The target was an HTH marR-type domain-containing protein from Paraburkholderia, possibly a single domain of it.

Target sequence: MPDCELAHRQGTNTYRSEESVAYRMNQVRILLCDAVDAKLSAYGLSALQWGVLKALFDGRARTPSELYRILLSDSGAMTRQLDFLERRGFLRRVRNELDRRSVYLVLTDSGRTTICETVPLIVETNDRQLRGFTQDEVETLKLCMDRMIANLG

Starting minibinder sequence: SQEEENARVELLIEHLLEAAESRAKTPEQKEIVRELRKEFEEAAAIEDLEEKAKRLESVKNKLVAFYYKVYEEDNQ

Computed backbone of the complex, before any changes:
């Protein structure tokens, strides 16, 4: 503490690096979310809500608990999203007759159609952010991000 | 209302056309997208709300099918 404070007072300006990986990742995340939200406006859906429907569509989740884990969201926030999506007719909750503690989530026809119609929009948005990248650059980026995920997991 | 629903579908089609135009690479694919944009413009000009809705739905379905066909070919 004293040594850091002393160096600052001796006429050295404190530099703040906005060159960090974390800062850049957050800027990309914000811009990407904004672009996706704009494309989903015809359905009144957010990127997170779309992510819920897509996870169900792909069969990667069937229950609220599985969604919390896949989408890294807390249970309270997820419950509100599921309530919204059910009210809008994109999914419904179904109780398991053999295990009443289990609630399954089922896409409606409207939910499935919405995913089919919006995937092209999401793909276009993802492609746009990578315009000008070589295949090697994209592969390297994904590997580096996987390493960061492993370090924080 | 039918008028509000048509407006929503038009917005979706505009986004689908943008995605298809970005994805199309061959001259044949680009020509198909140009034809679909022309079909959209013709459908959007229809005054009868029910006829407009049917024509918009048709263009939308063709765009979605075209996009997935090209996308699958690109990933083979």
């Amino acid at each position: 503490m004293p040594d850091c404070e002393l160096a600052h007072r001796q006429g050295t300006n404190t530099y703040r690096s906005e060159e960090s990986v974390a800062y850049r990742m957050n800027q990309v995340r914000i811009l990407l979310c904004d672009a996706v939200d704009a494309k989903l406006s015809a359905y009144g859906l957010s990127a997170l809500q779309w992510g819920v429907l897509k996870a169900l569509f792909d069969g990667r989740a069937r229950t609220p608990s599985e969604l919390y884990r896949i989408l890294l969201s807390d249970s309270g926030a997820m419950t509100r999203q599921l309530d919204f999506l059910e009210r809008r007719g994109f999914l419904r909750r179904v109780r398991n007759e053999l295990d009443r503690r289990s609630v399954y989530l089922v896409l409606t026809d409207s939910g499935r159609t919405t995913i089919c119609e919006t995937v092209p929009l999401i793909v276009e948005t993802n492609d746009r952010q990578l315009r000008g990248f070589t295949q090697d650059e994209v592969e390297t980026l994904k590997l580096c991000m996987d390493r960061m995920i492993a370090n924080l997991g | 209302s039918q008028e509000e629903e048509n407006a929503r579908v038009e917005l979706l089609i505009e986004h689908l056309l943008e995605a298809a135009e970005s994805r199309a690479k061959t001259p044949e694919q680009k020509e198909i997208v140009r034809e679909l944009r022309k079909e959209f413009e013709e459908a959007a000009a229809i005054e009868d709300l029910e006829e407009k809705a049917k024509r918009l739905e048709s263009v939308k379905n063709k765009l979605v099918a075209f996009y997935y066909k090209v996308y699958e070919e690109d990933n083979q």

All structures and binding effects described here were computed, and none was measured in the laboratory.

The first candidate combined R23I and Y67L, and it seemed from the prediction to bind more strongly than the starting design. In binder helix 1, Ile23 gave up the arginine's salt bridge to target Asp127 and only grazed Glu124. In helix 3, Leu67 kept the tyrosine's contact with target Pro120 but not Val123. Binder His15 gained hydrogen bonds to target Ser41 and the Ala38 backbone, so a shift in fit may have offset these losses. Both mutations were carried forward.

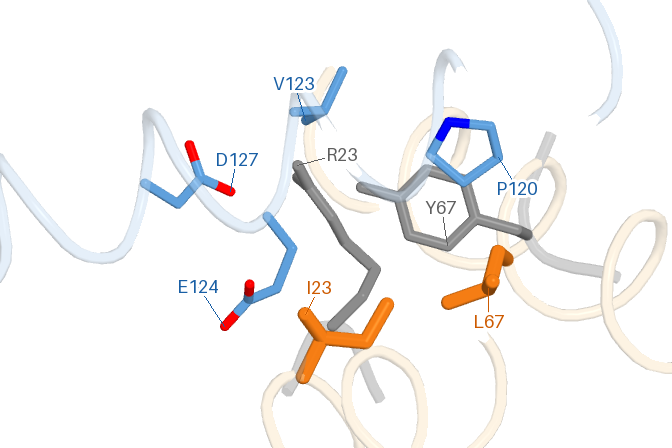
R23I and Y67L near target Pro120, Val123, Glu124 and Asp127, with old side chains in gray, new ones in orange and target residues in blue. Each close-up shows one of several predicted models, with close polar atoms joined by dashes; some don't hold up in repeat predictions, and the text doesn't count them.

As far as predicted binding went, E18W with A19Q was strongly detrimental. In the running best, binder Glu18 formed a salt bridge with target Lys39, and Ala19 lay against target Glu124. The variant could not be placed reliably, so its contacts were unknown. Tryptophan could not have supplied the negative charge, and glutamine may have crowded the alanine's site.

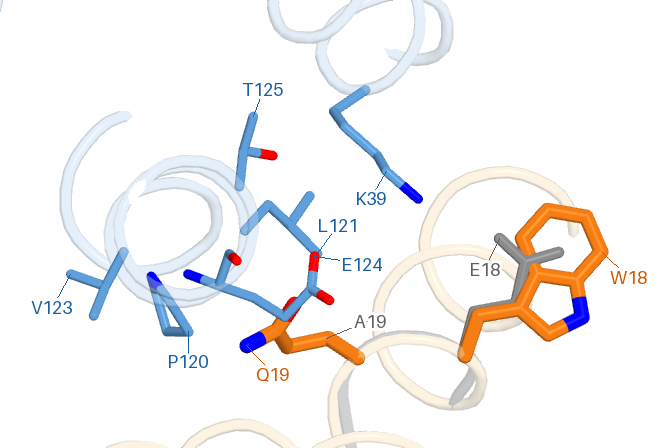
E18W and A19Q overlaid on the earlier design's pose, near target Lys39, Pro120, Leu121 and Glu124.

L11P with A19S seemed to diminish predicted affinity greatly, and no dependable binding arrangement emerged. Binder Leu11 had rested on target Ser41 and Ala42. Proline lacks a backbone amide hydrogen and may have distorted helix 1, while serine, which favors helices less than alanine does, could have compounded the damage.

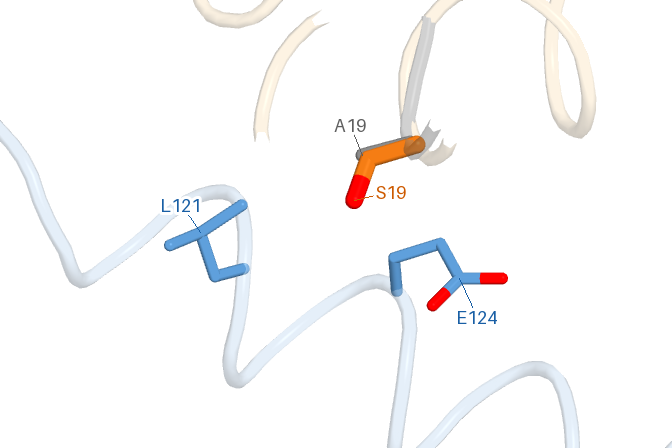
A19S overlaid on the earlier design's pose, near target Leu121 and Glu124.

Next to the running best, the candidate carrying H15M and L67W was predicted to bind better. Met15 lost the histidine's hydrogen bonds but still lay against target Lys39 and Leu121. Trp67 spread across target Val119, Pro120 and Val123, where leucine had reached only Pro120. Binder Leu16 and Ala19 also settled against Pro120, while Ser22 lost a hydrogen bond to target Glu124. Broader nonpolar packing plausibly outweighed the lost hydrogen bonds, and both mutations were retained.

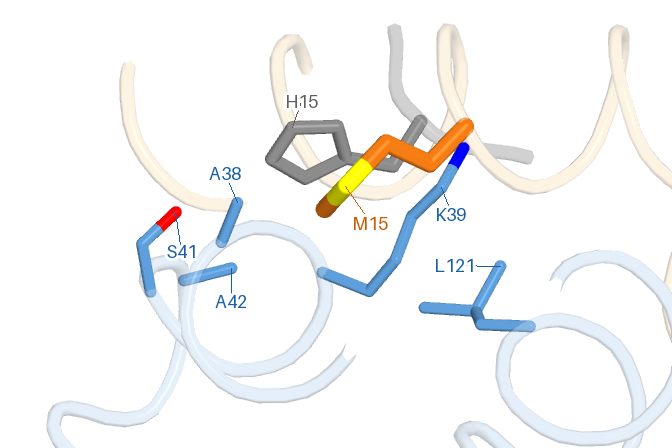
H15M beside target Ala38, Lys39, Ser41, Ala42 and Leu121.

Comparing L16N plus E18K with the running best, the predicted advantage lay heavily with the running best. The position of this variant on the target was unresolved. Asparagine was probably a poor substitute for binder Leu16 against the nonpolar target residues Pro120 and Leu121. Lysine at position 18 would also have turned the attraction to target Lys39 into repulsion.

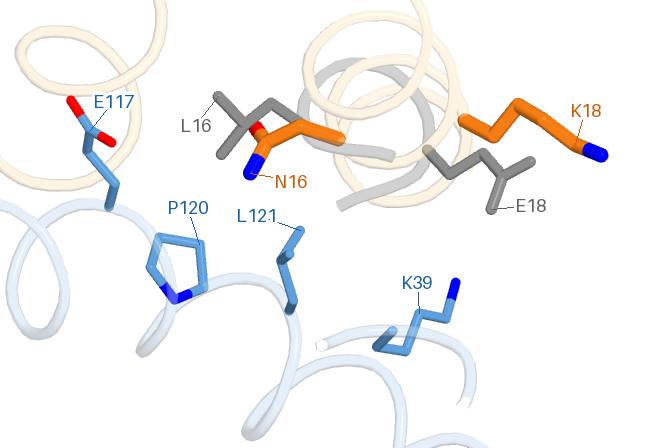
L16N and E18K overlaid on the earlier design's pose, near target Lys39, Glu117, Pro120 and Leu121.

Should A53N and D74N be adopted, the prediction ran, the target would be held more tightly. Neither of these helix 3 positions made a persistent contact with the target before or after mutation, so the contacts did not explain the gain. The pair joined the running best.

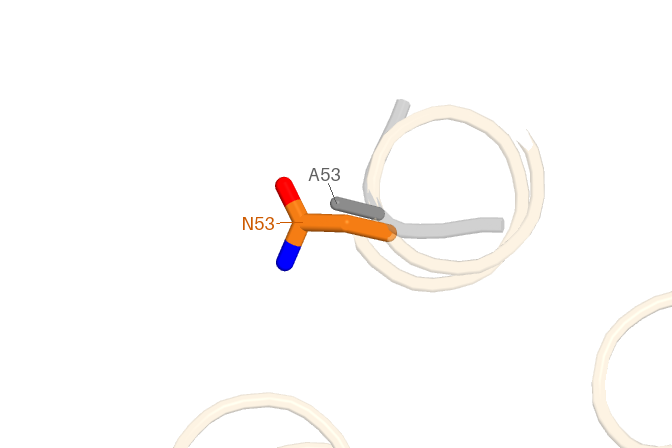
A53N, with no target residue near enough to be drawn.

The L12K and A19K variant seemed, as modelled, to bind far less strongly than the running best. Lys12 kept the leucine's contact with target Tyr43 and added Ala42. Lys19 formed a salt bridge with target Glu124, but left Pro120 and came close to the like charge of target Lys39. The bridge from binder Glu18 to Lys39 disappeared, as did the packing of binder Arg8 on Ala42. The new ion pair apparently could not compensate for these disturbances.

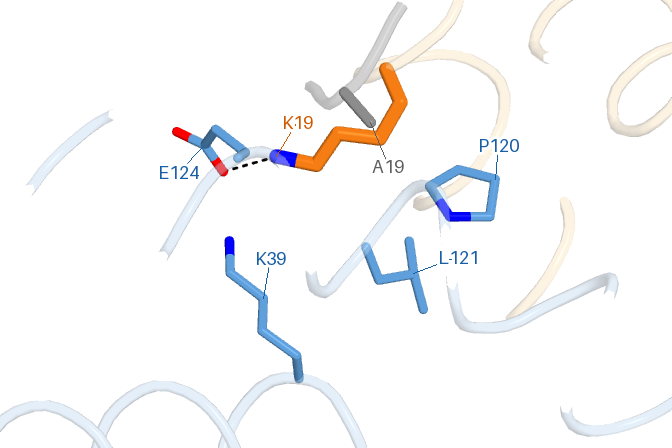
A19K among target Lys39, Pro120, Leu121 and Glu124.

For computed binding, the combination of R8Q and V64F was highly detrimental. Binder Arg8 had lain against target Ala42 and hydrogen-bonded to its backbone, whereas the shorter glutamine made no lasting contact. Phe64 added target Pro120 to the valine's contact with Glu117, but binder Lys60 lost its salt bridge to Glu117 and Leu11 came off Ala42. The bulky ring may have displaced its neighbors just as an anchor in helix 1 was removed.

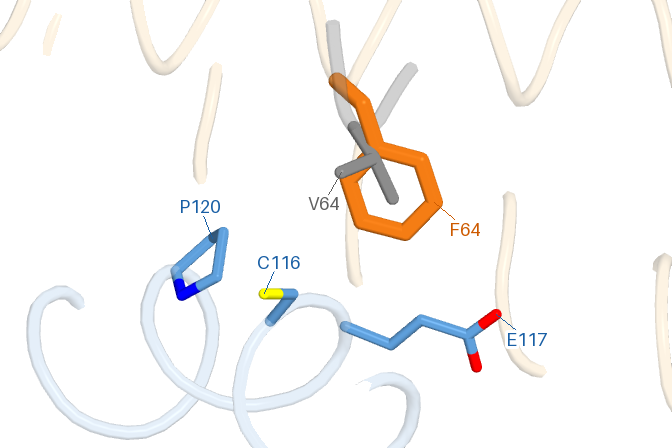
V64F beside target Cys116, Glu117 and Pro120.

L12V with K60Q appeared to lower predicted affinity. Val12 still touched target Tyr43, although neighboring binder Leu11 lost Ala42. Gln60 replaced the lysine's packing and salt bridge at target Glu117 with a hydrogen bond. A neutral partner probably suited that carboxylate less well, and the shorter valine may have loosened the fit of helix 1.

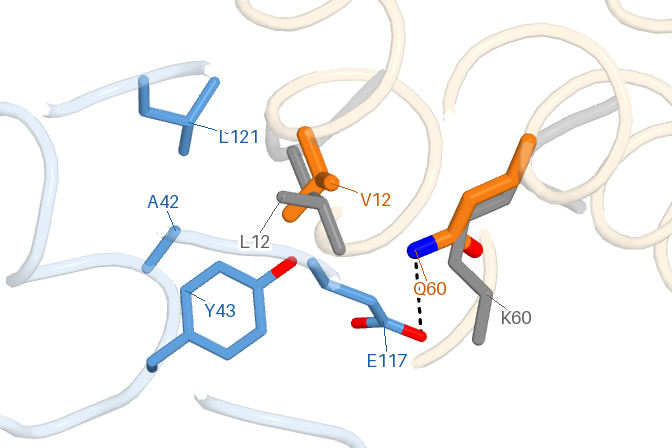
L12V and K60Q with target Ala42, Tyr43, Glu117 and Leu121.

Beside the running best, the S22E and W67L variant bound far worse in the prediction. Binder Ser22 had only brushed target Glu124; glutamate brought a like charge close to it, while also bridging to target Arg131. Leu67 kept Pro120 but surrendered target Val119 and Val123. Binder Tyr71 reached Val123, yet Leu16 and Ala19 slipped off Pro120, and Glu18 lost its salt bridge. This was consistent with tryptophan helping to seat both helices, though charge repulsion could also have contributed.

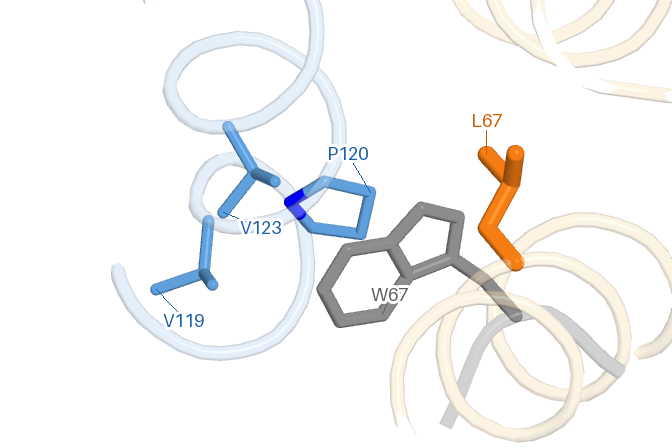
W67L over target Val119, Pro120 and Val123.

Between A19V plus S22E and the running best, the computed binding advantage went to the running best. Val19 kept the alanine's contacts with target Pro120 and Glu124 and added Leu121, while Glu22 only skimmed target Arg131. Binder Glu18 again lost its bridge to Lys39, and binder Tyr68 lost Pro120. Even this modest enlargement at position 19 may have nudged the helices out of place.

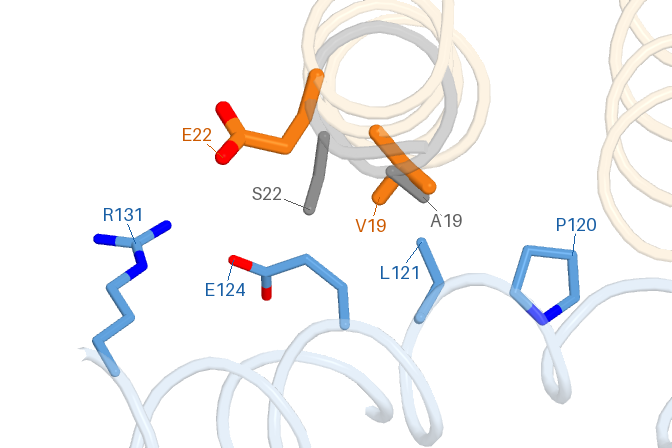
A19V and S22E near target Pro120, Leu121, Glu124 and Arg131.

Were A19S and Y68R adopted, the target was expected to be held much more weakly. No trustworthy model of the complex was obtained. Binder Tyr68 had covered target Cys116, Val119 and Pro120 and hydrogen-bonded to the Cys116 backbone. A flexible, charged arginine was unlikely to reproduce that fit, and Ser19 would have brought a hydroxyl toward the nonpolar ring of Pro120.

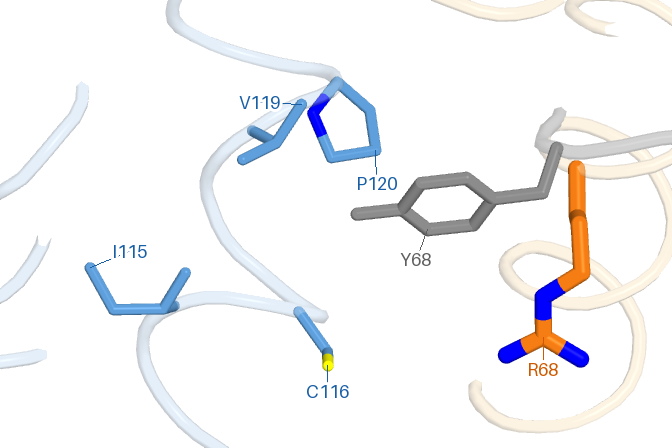
Y68R overlaid on the earlier design's pose, near target Ile115, Cys116, Val119 and Pro120.

It seemed from the modelling that the M15R and V64E variant bound far less strongly than the running best. Its placement was uncertain, leaving only the former contacts as a guide. Binder Met15 had adjoined target Lys39, and Val64 had adjoined target Glu117, so each mutation would have put a like charge where a nonpolar side chain had packed.

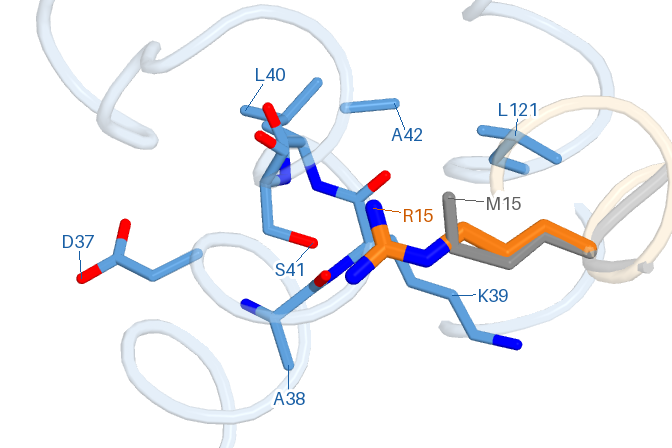
M15R overlaid on the earlier design's pose, near target Asp37 through Ala42 and Leu121.

In terms of predicted binding, L12H with Y68L was severely detrimental. His12 kept the leucine's contact with target Tyr43, added Glu117 and Leu121, and hydrogen-bonded to Tyr43 and the Glu117 backbone. Leu68, however, held none of the tyrosine's contacts with target Cys116, Val119 and Pro120. Losing that anchor was the likelier cause, although burying a polar histidine may also have carried a cost.

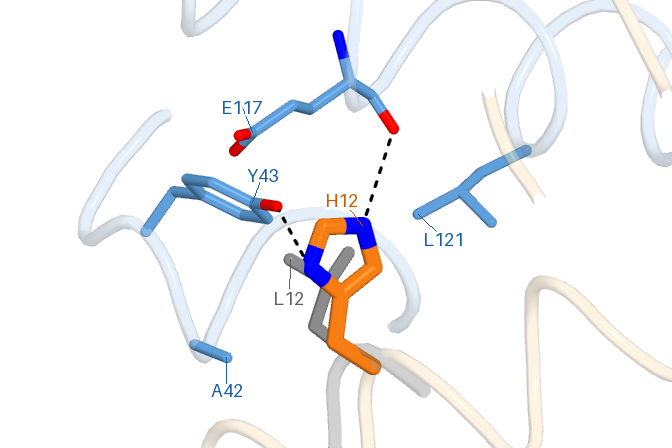
L12H among target Ala42, Tyr43, Glu117 and Leu121.

M15E with A19N seemed to reduce computed affinity sharply. Glu15 lay against target Lys39 and Leu121, as methionine had, and formed a salt bridge with Lys39, but binder Glu18 lost its own bridge to that lysine. Asn19 stayed on target Glu124 and traded packing on Pro120 for a hydrogen bond to its backbone. The salt bridge had thus merely moved, and the new polar contacts probably did not repay the cost of shedding water.

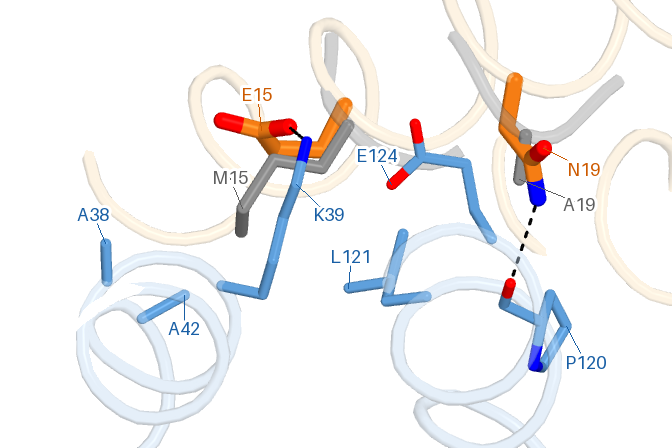
M15E and A19N near target Lys39, Pro120, Leu121 and Glu124.

Relative to the running best, the M15I and V64L candidate was predicted to bind much worse. Ile15 still met target Lys39 and Leu121, and Leu64 still met target Glu117, so the contacts offered no explanation. Shape may have mattered, since isoleucine branches near the backbone where methionine is slender and flexible, and leucine is larger than valine.

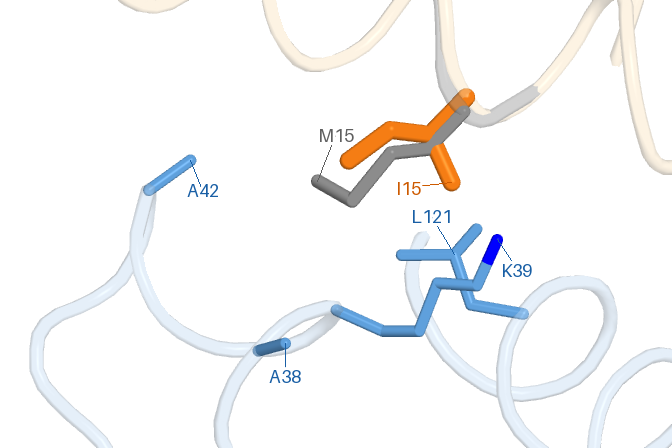
M15I beside target Ala38, Lys39, Ala42 and Leu121.

The best design overall carried H15M, R23I, A53N, Y67W and D74N, with position 67 having passed through leucine. It was predicted to bind far better than the starting design, and its interface was modelled with confidence.

Final sequence: SQEEENARVELLIEMLLEAAESIAKTPEQKEIVRELRKEFEEAAAIEDLEEKNKRLESVKNKLVAFWYKVYEENNQ

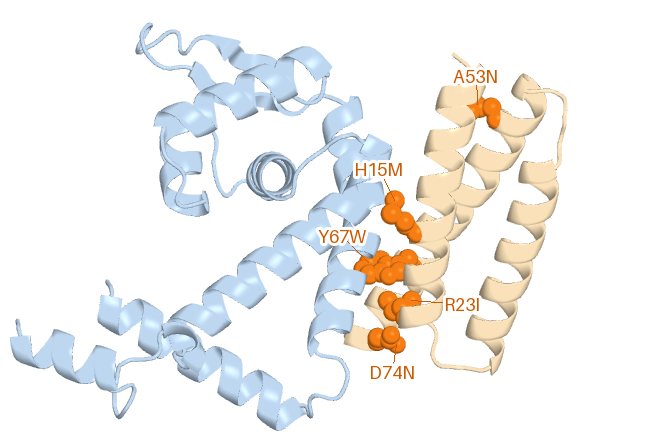
The final complex, with the target in pale blue, the binder in pale orange and the side chains that differ from the start as orange spheres.

Because mutations came in pairs, preferences at single positions remained inferences. The predictions favored a binder that covered the target's nonpolar patch around Pro120 from two helices. Helix 3 supplied large aromatic side chains, with Trp67 over Val119, Pro120 and Val123, and Tyr68 packing at Cys116 and hydrogen-bonding to its backbone. A compact Val64 sat against target Glu117. Helix 1 supplied a flexible, nonpolar Met15 against Lys39 and Leu121, Leu16 against Pro120 and Leu121, and a small Ala19 against Pro120 and Glu124, while Leu11 and Leu12 covered Ala42 and Tyr43. Around this core, the favored design paired binder Glu18 with target Lys39, Lys60 with Glu117, and Arg8 with the Ala42 backbone.

The predictions disfavored candidates that put proline in helix 1, polar or charged residues at positions 12, 15, 16 or 19, or like charges beside target Lys39, Glu117 or Glu124. The same held for those that enlarged Ala19 or Val64, branched position 15, or gave up Trp67 or Tyr68. New salt bridges and hydrogen bonds did not rescue predicted binding when established contacts were lost elsewhere.